# An antibody Fv against the bacterial protein EBS_0418

The target is EBS_0418, a bacterial protein of the UPF0102 family. Its site comprises the end of a helix, the following loop and neighbouring strands.

Target sequence: MARTQQDGQRSERQAEDWLRSRGLVLVARNHRCRQGEIDLVMRDGDTLVFIEVRLRRHTGFGGAIASVDRRKQQRLIAAARHWLHRHPWDGPCRFDVVGLDGGQEPEWIRNAFDAG

Starting Fv: VH: QVQLVESGGGVVRPGRSLRLSCAASGFTISERGMNWVRQAPGKGLEWVAYIKRALNMKYYRDSVKGRFTISRDDSKNTLYLQMNSLRTEDTAVYYCARLYPRAEDVYHIELYLDVWGLGTTVTVSS VL: DIVMTQSPLSLSVTPGEPASISCRSSQSVLHENGNTFLDWYLQKPGHSPQLLIYLVSNRYSGVPDRFSGSGSGTEYTLKISRVEAEDVGVYYCMQLIQTPFTFGQGTKLEIK

Here is the predicted structure of the unmutated complex.
Amino acid sequence: MARTQQDGQRSERQAEDWLRSRGLVLVARNHRCRQGEIDLVMRDGDTLVFIEVRLRRHTGFGGAIASVDRRKQQRLIAAARHWLHRHPWDGPCRFDVVGLDGGQEPEWIRNAFDAG
Amino acid sequence: QVQLVESGGGVVRPGRSLRLSCAASGFTISERGMNWVRQAPGKGLEWVAYIKRALNMKYYRDSVKGRFTISRDDSKNTLYLQMNSLRTEDTAVYYCARLYPRAEDVYHIELYLDVWGLGTTVTVSS
Amino acid sequence: DIVMTQSPLSLSVTPGEPASISCRSSQSVLHENGNTFLDWYLQKPGHSPQLLIYLVSNRYSGVPDRFSGSGSGTEYTLKISRVEAEDVGVYYCMQLIQTPFTFGQGTKLEIK
């Protein structure tokens, strides 16, 4: 339990640092509501980005998006709606997935899925 | 130049429907949050509905929830308000208004209604 | 819902004299991001509303500097240092911190 939580926090920080190197700006970490949570909220220029961080533990590269099933997508969307309800942001937004495998280059899927 | 022009108002009996249109020019309507605001004769301004740019989240005042639907059509650059089950208290001039977002980050956000249409009149009477 | 209460609801002012309009909110309109989402709008006779002041005290482009806004917490004020004939109309405060967005009742300004 503690190691799994620590592994997740390390992975999220790794993804955050990498995305910062790509020009994104942190807005929030670990936004939660009853219906779900968002690992990272970041800005990519004028776009607000809701980010799911995944560890790629399976053999082969089915891609980070393959590991975010419909239920997880719905939880991410719910948490994003909760964030947007509480913040006066009225610019563009999107959902991204970042896959980490312990290698050098994360897999970054922009616009991984739509909210509706 | 930026402009909003409403249309679709008229005189109808209670229980009927109307669809208001708000044609935008000088900007792309999907790039901004959009609002409907109404004003009953001799009364003040009353917010009606808001479509947020982010995720097209929609908000309504309680008295119109379930009867009114805000939407937009990007191909026509037009905002809509579908008004069903109209009541006499819905009688008003209806304005569309553009929400101006300026955000340098989430901590320096400016929001205000910067462009207003000319209004279209809805009269609901027996 | 956040109720916005204006006072007075009507005032008559001699040209060149100051005017002051109060707006009270039933709860804070300060967002956790530090912004206070309180606007002032003017509706001149026969016209659509127009923005005067946003975020409590910022004059919108083209608004004369005789208009100023102030306030904090739940109490806000619009002041006109010297009223002119073109200032006639109805003034509304509005909160945009949360839906439903709400206006005050309006304050009708007339010239004596």
């Amino acid at each position: 339990m503690a190691r799994t939580q620590q592994d997740g926090q390390r992975s999220e920080r790794q993804a955050e640092d990498w995305l910062r190197s790509r020009g994104l700006v942190l807005v929030a970490r670990n936004h939660r509501c009853r219906q779900g949570e968002i690992d990272l909220v970041m800005r990519d220029g004028d776009t607000l980005v809701f980010i799911e961080v995944r560890l790629r533990r399976h053999t082969g590269f089915g891609g980070a998006i393959a590991s975010v099933d419909r239920r997880k997508q719905q939880r991410l969307i719910a948490a994003a709606r909760h964030w947007l309800h509480r913040h006066p942001w009225d610019g563009p937004c999107r959902f991204d997935v970042v896959g980490l495998d312990g290698g050098q280059e994360p897999e970054w899927i922009r616009n991984a899925f739509d909210a509706g | 130049q930026v402009q909003l022009v409403e249309s679709g108002g008229g005189v109808v009996r209670p229980g009927r429907s109307l669809r208001l249109s708000c044609a935008a020019s000088g900007f792309t309507i999907s790039e901004r949050g959009m609002n409907w605001v109404r004003q009953a004769p001799g009364k003040g301004l009353e917010w009606v509905a808001y479509i947020k740019r982010a995720l097209n989240m929609k908000y309504y005042r309680d008295s119109v929830k379930g009867r009114f639907t805000i939407s937009r059509d990007d191909s026509k650059n037009t905002l809509y308000l579908q008004m069903n089950s109209l009541r006499t208290e819905d009688t008003a001039v209806y304005y569309c208004a553009r929400l101006y977002p300026r955000a340098e980050d989430v901590y320096h956000i400016e929001l205000y209604l910067d462009v207003w249409g000319l209004g279209t009149t809805v009269t609901v009477s027996s | 819902d956040i109720v916005m209460t204006q006072s007075p609801l009507s005032l008559s002012v001699t040209p060149g004299e100051p005017a002051s309009i109060s707006c009270r909110s039933s709860q804070s309109v300060l967002h956790e991001n530090g912004n206070t989402f309180l606007d002032w709008y003017l509706q001149k006779p026969g016209h659509s509303p127009q923005l005067l002041i946003y975020l409590v005290s910022n004059r919108y482009s083209g608004v004369p500097d005789r208009f100023s806004g102030s306030g904090s917490g739940t109490e806000y004020t619009l002041k006109i240092s010297r009223v002119e004939a073109e200032d006639v109309g109805v003034y509304y405060c509005m909160q945009l911190i949360q839906t439903p967005f709400t206006f005050g009742q309006g304050t009708k300004l007339e010239i004596k």

All structures and effects on binding here are computed, not measured. Numbering is sequential along each chain. Binder residues carry VH or VL, and unprefixed residues are the target's.

## The heavy-chain loops

Round 1 puts aspartate in place of VH Gly33 and histidine in place of VH Tyr107, a large predicted regression from the start. The glycine, in CDR-H1, makes a backbone hydrogen bond to Asp90, while the tyrosine, in CDR-H3, only grazes Val27. The variant cannot be placed reliably. A second carboxylate could crowd and repel Asp90, but neither replacement is tested alone.

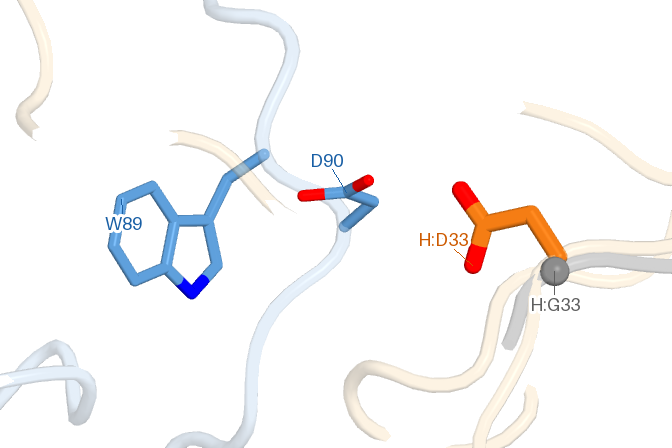
Aspartate in place of VH Gly33 near Trp89 and Asp90, with the old side chain gray, the new one orange and target residues blue. Dashes in these pictures mark polar contacts in a single prediction; only those that persist from model to model count as bonds in the text.

When round 2 introduces leucine in place of VH Ala54 and phenylalanine in place of VH Tyr107, the modelled complex is far weaker. The alanine, in CDR-H2, rests against Leu84, perhaps leaving no room for leucine. Again there is no trustworthy structure, and since both rounds alter VH Tyr107, that position could also be responsible.

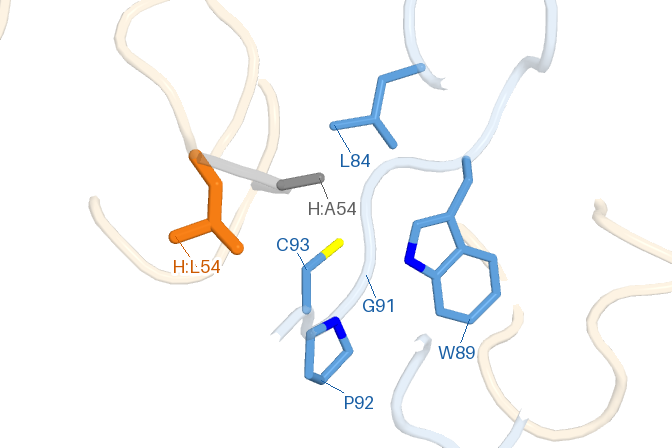
Leucine in place of VH Ala54, with Leu84, Trp89, Pro92 and Cys93.

## Around Pro88 and the helix

Tryptophan in place of VL Phe37, in round 3, is expected to bind about as well as the starting design. Either CDR-L1 ring lies against Pro88, and the larger one finds no additional partner.

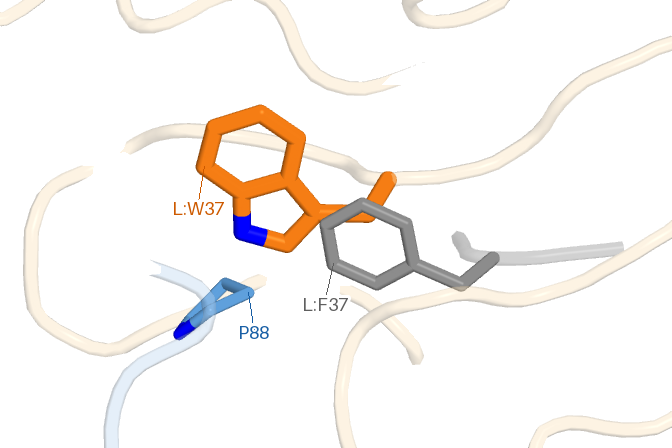
Tryptophan in place of VL Phe37, beside Pro88.

Round 4 tests methionine in place of VH Leu55 and phenylalanine in place of VH Leu111, and the computed verdict is neutral. VH Leu55 touches Arg81, Leu84, Cys93, Phe95 and Ala115; the flexible methionine trades Cys93 for Ile77 and Ala80. In CDR-H3, leucine's packing against Pro88 gives way to glancing contacts with Pro88 and Asp90. The effects may cancel, or both may be small.

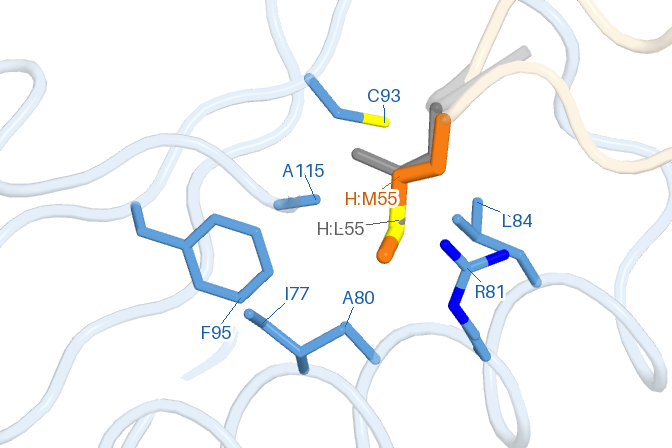
Methionine in place of VH Leu55, among Ile77, Ala80, Arg81, Leu84 and Phe95.

## CDR-H3 and the Trp89 loop

Round 5, with leucine in place of VH Ala103 and asparagine in place of VL His31, brings no predicted change. Leucine keeps alanine's contact with Trp89 and adds Asp46. Asparagine merely brushes Pro88, where histidine packs against His87 and Pro88 and hydrogen-bonds to the Arg86 backbone. One loop may make up for the other, and the start remains the best design so far.

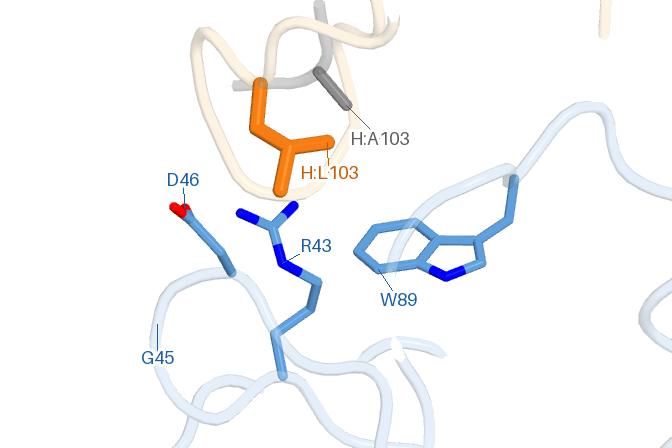
Leucine in place of VH Ala103, with Arg43, Asp46 and Trp89.

With phenylalanine in place of VH Pro101 in round 6, the complex is predicted to be tighter. Proline touches only Asp90, whereas the aromatic ring spans Trp89, Asp90 and Gly91. Glycine leaves the target backbone exposed, which probably suits a broad, flat side chain. Elsewhere, VH Asp105 gains a backbone hydrogen bond to Arg43, and VH Leu111 loses its packing against Pro88. The replacement is carried forward.

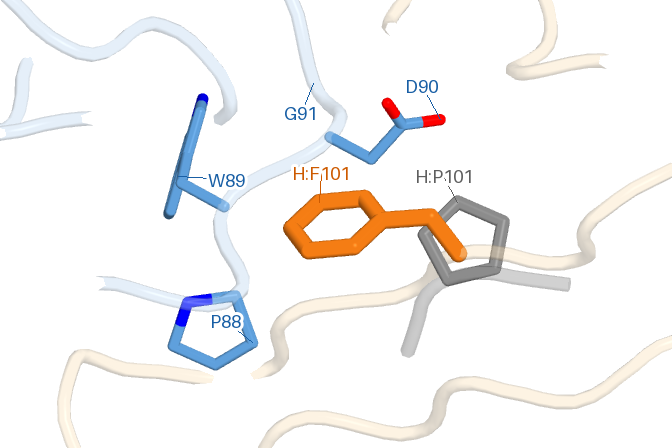
Phenylalanine in place of VH Pro101, with Pro88, Trp89, Asp90 and Gly91.

## The rim of the site

In round 7, serine in place of VH Glu31 is expected to match the best design so far. Neither residue holds a lasting contact with the target, so this CDR-H1 charge appears dispensable.

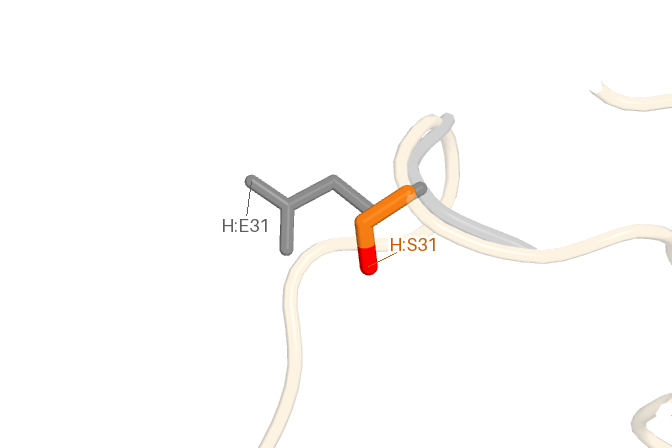
Serine in place of VH Glu31, with no target residue near enough to draw.

Round 8 tries proline in place of VH Val106, and the prediction is neutral. In this design the valine only skims Leu26, Val27 and Arg43, and proline skims Val25 and Arg43. This part of CDR-H3 seems to accept a stiffer backbone, with little packing at stake.

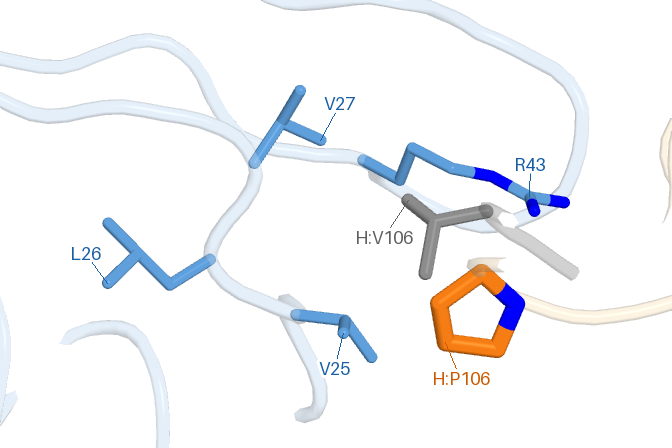
Proline in place of VH Val106, near Val25, Leu26, Val27 and Arg43.

Round 9, valine in place of VL Thr99, leaves computed binding about the same. These similarly shaped residues both graze His85 from CDR-L3, suggesting that the hydroxyl matters little. VH Tyr59 picks up a hydrogen bond to His85, without evident benefit.

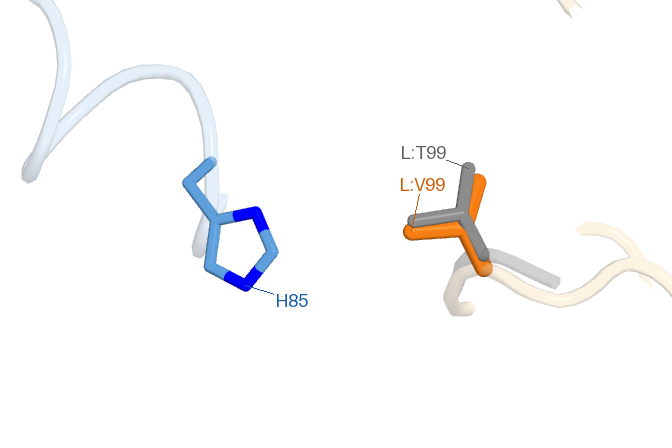
Valine in place of VL Thr99, beside His85.

## Around Asp90 and Arg43

When round 10 introduces leucine in place of VH Tyr59 and glutamine in place of VH Phe101, the modelled complex is weaker than with the best design so far. Leucine preserves the CDR-H2 contact with His85. Glutamine lies against Trp89 and Asp90 and hydrogen-bonds to the backbone of Asp90 and Gly91, while VH Leu111 regains Pro88. Those bonds may not repay the cost of stripping water from an amide, though losing the tyrosine could also contribute.

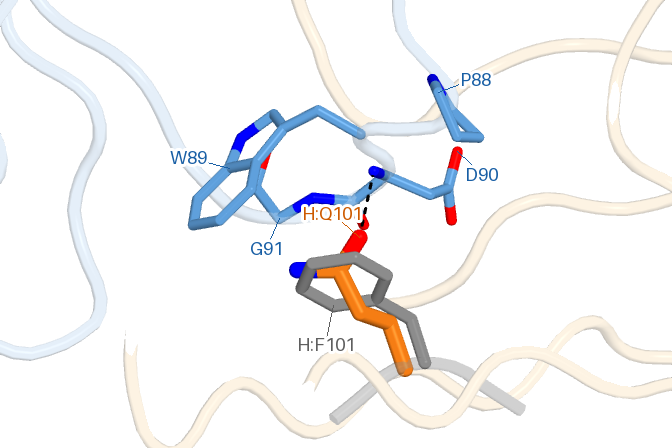
Glutamine in place of VH Phe101, with Pro88, Trp89, Asp90 and Gly91.

Proline in place of VH Arg32 and aspartate in place of VH Glu104, in round 11, are predicted to leave affinity much as it is. Arginine and proline alike make only slight contact with Asp90. Aspartate turns a passing contact with Arg43 into a backbone hydrogen bond, to no apparent advantage. The round 6 design stays.

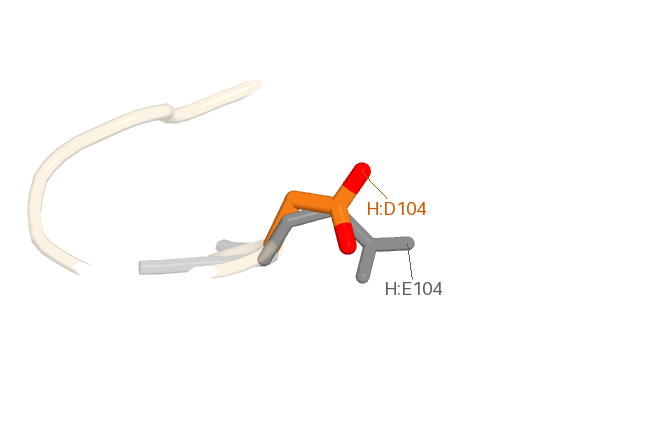
Aspartate in place of VH Glu104, with no target residue close enough to be shown.

Round 12 tests isoleucine in place of VH Leu99 and tyrosine in place of VL Phe37, and the computed verdict is a gain. Before and after, the aliphatic CDR-H3 residue sits against Asp90 and the ring against Pro88, so the contacts do not explain the result. Different branching or the added hydroxyl might refine the fit, but neither can be credited separately. Both replacements are carried forward.

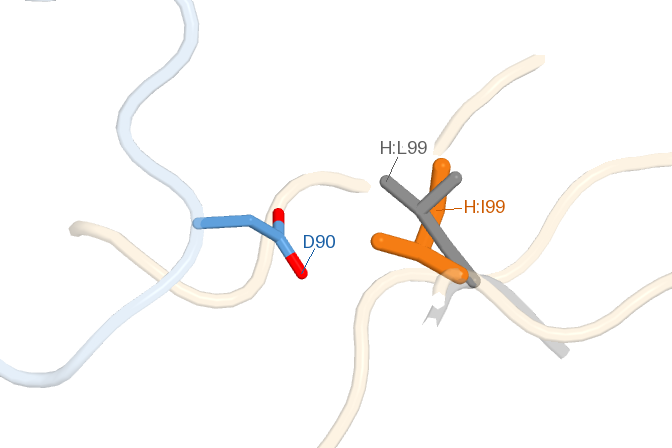
Isoleucine in place of VH Leu99, beside Asp90.

Round 13, with leucine in place of VH Phe101 and glutamine in place of VH Glu104, is a predicted regression from that design. Leucine retains Trp89 but no longer covers Asp90 or Gly91, although VH Tyr50 and VH Lys52 now pack against Asp90. Glutamine loses the faint contact with Arg43, and the bond from VH Asp105 to that arginine goes too. Reduced coverage of the loop is a plausible cause, as is the lost charge.

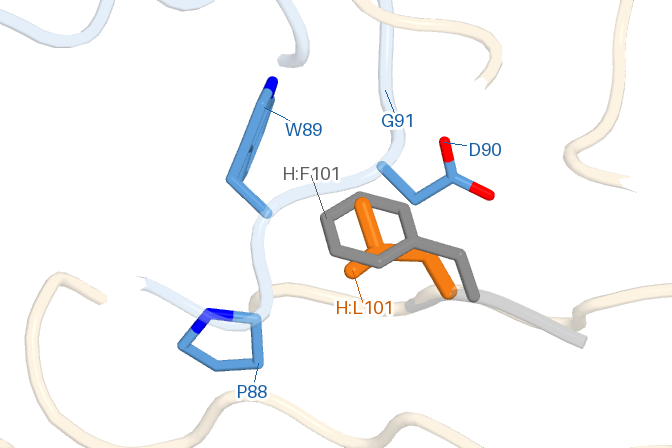
Leucine in place of VH Phe101, with Pro88, Trp89, Asp90 and Gly91.

With serine in place of VH Asp105 in round 14, the complex is predicted to be about as tight as before. Both make the hydrogen bond to Arg43 through the backbone, which presumably explains why the carboxylate can go.

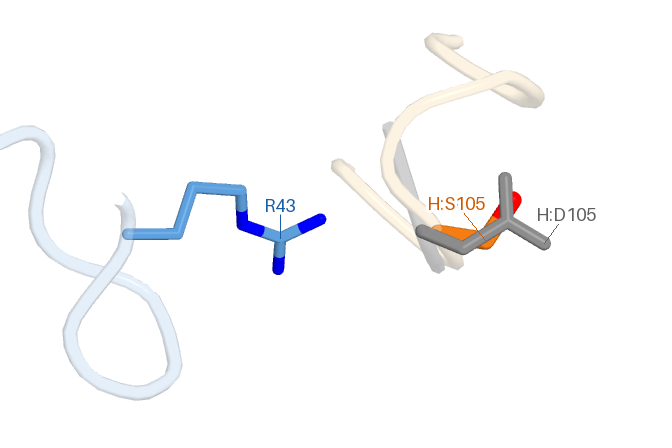
Serine in place of VH Asp105, beside Arg43.

Asparagine in place of VH Phe101, in round 15, is expected to bind less strongly than the best design so far. It hydrogen-bonds to the backbone of Asp90 and Gly91 but packs only against Asp90, and VH Asp105 loses its bond to Arg43. New contacts from VH Lys52 and VH Ala54 to Asp90, and from VH Leu55 to Arg81, do not compensate. This single replacement suggests that aromatic coverage is worth more here than polar bonds.

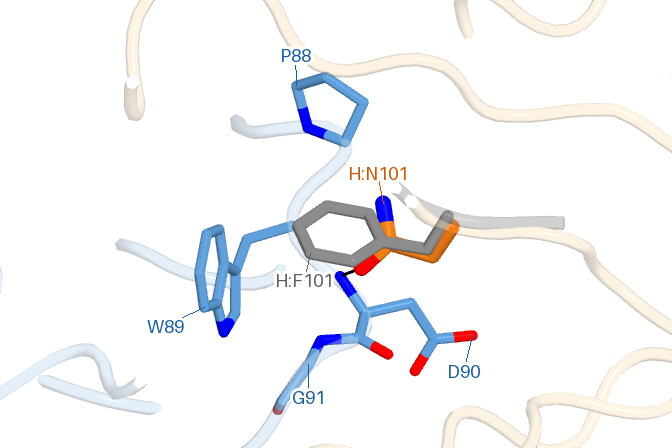
Asparagine in place of VH Phe101, with Pro88, Trp89, Asp90 and Gly91.

## The helix face

Round 16 tries histidine in place of VH Arg32 and threonine in place of VH Met57, and the prediction is neutral. Histidine gives up a marginal contact with Asp90. Methionine lies along Arg81, Leu84 and His85, whereas the shorter threonine hydrogen-bonds to Arg81. Backbone hydrogen bonds also appear from VH Ala54 to Asp90 and from VH Leu55 to Arg81, and VH Lys52 settles against Asp90. These may offset the lost packing.

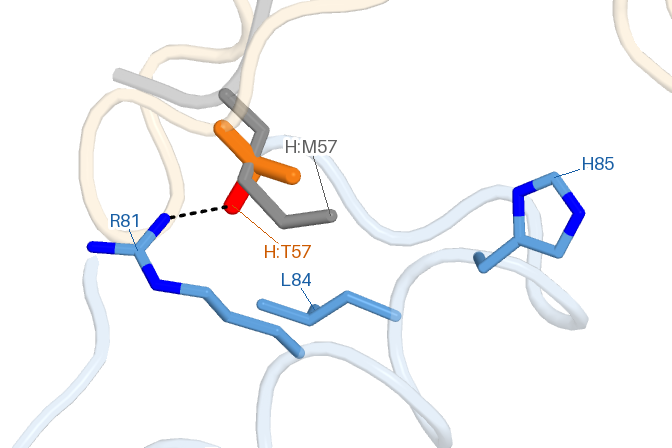
Threonine in place of VH Met57, with Arg81, Leu84 and His85.

## The interface as a whole

The best design overall comes from round 12 and is predicted to bind far better than the start. It has phenylalanine in place of VH Pro101, isoleucine in place of VH Leu99 and tyrosine in place of VL Phe37.

Final Fv: VH: QVQLVESGGGVVRPGRSLRLSCAASGFTISERGMNWVRQAPGKGLEWVAYIKRALNMKYYRDSVKGRFTISRDDSKNTLYLQMNSLRTEDTAVYYCARIYFRAEDVYHIELYLDVWGLGTTVTVSS VL: DIVMTQSPLSLSVTPGEPASISCRSSQSVLHENGNTYLDWYLQKPGHSPQLLIYLVSNRYSGVPDRFSGSGSGTEYTLKISRVEAEDVGVYYCMQLIQTPFTFGQGTKLEIK

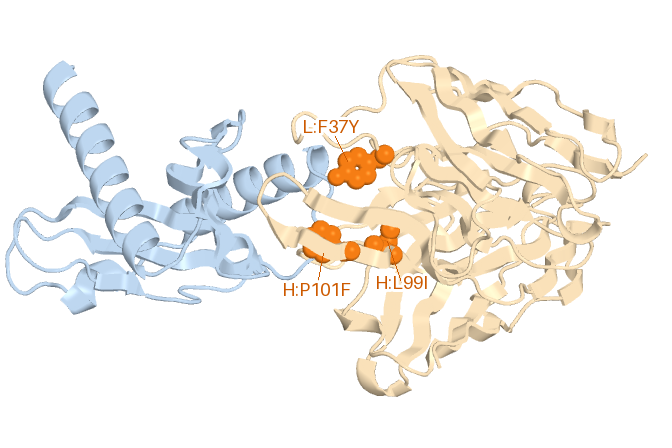
The final complex, with the target pale blue, the binder pale orange and side chains that differ from the start as orange spheres.

The predictions favor a binder that encloses the loop from His87 to Pro92. Asp90 is its centre, taking hydrogen bonds from VH Tyr50 and the backbones of VH Gly33 and VH Arg53, while VH Lys52 bonds to the backbone of Leu84, His87 and Trp89. The clearest preference is for phenylalanine at VH 101, spanning Trp89 to Gly91. Isoleucine at VH 99, against Asp90, and tyrosine at VL 37, against Pro88, are favored as a pair.

Around this core, VH Ala54, VH Leu55, VH Met57 and VH Tyr59 offer the helix a largely hydrophobic surface, VL His31 and VL Glu32 make polar contacts around His87, and the CDR-H3 backbone holds Arg43. Several rim positions tolerate change without rewarding it.

The predictions argue against proline or asparagine at VH 101 and, less certainly, glutamine or leucine. They also favor keeping VH Gly33 and VH Ala54 small and retaining VH Tyr107, though those positions are only ever changed in pairs.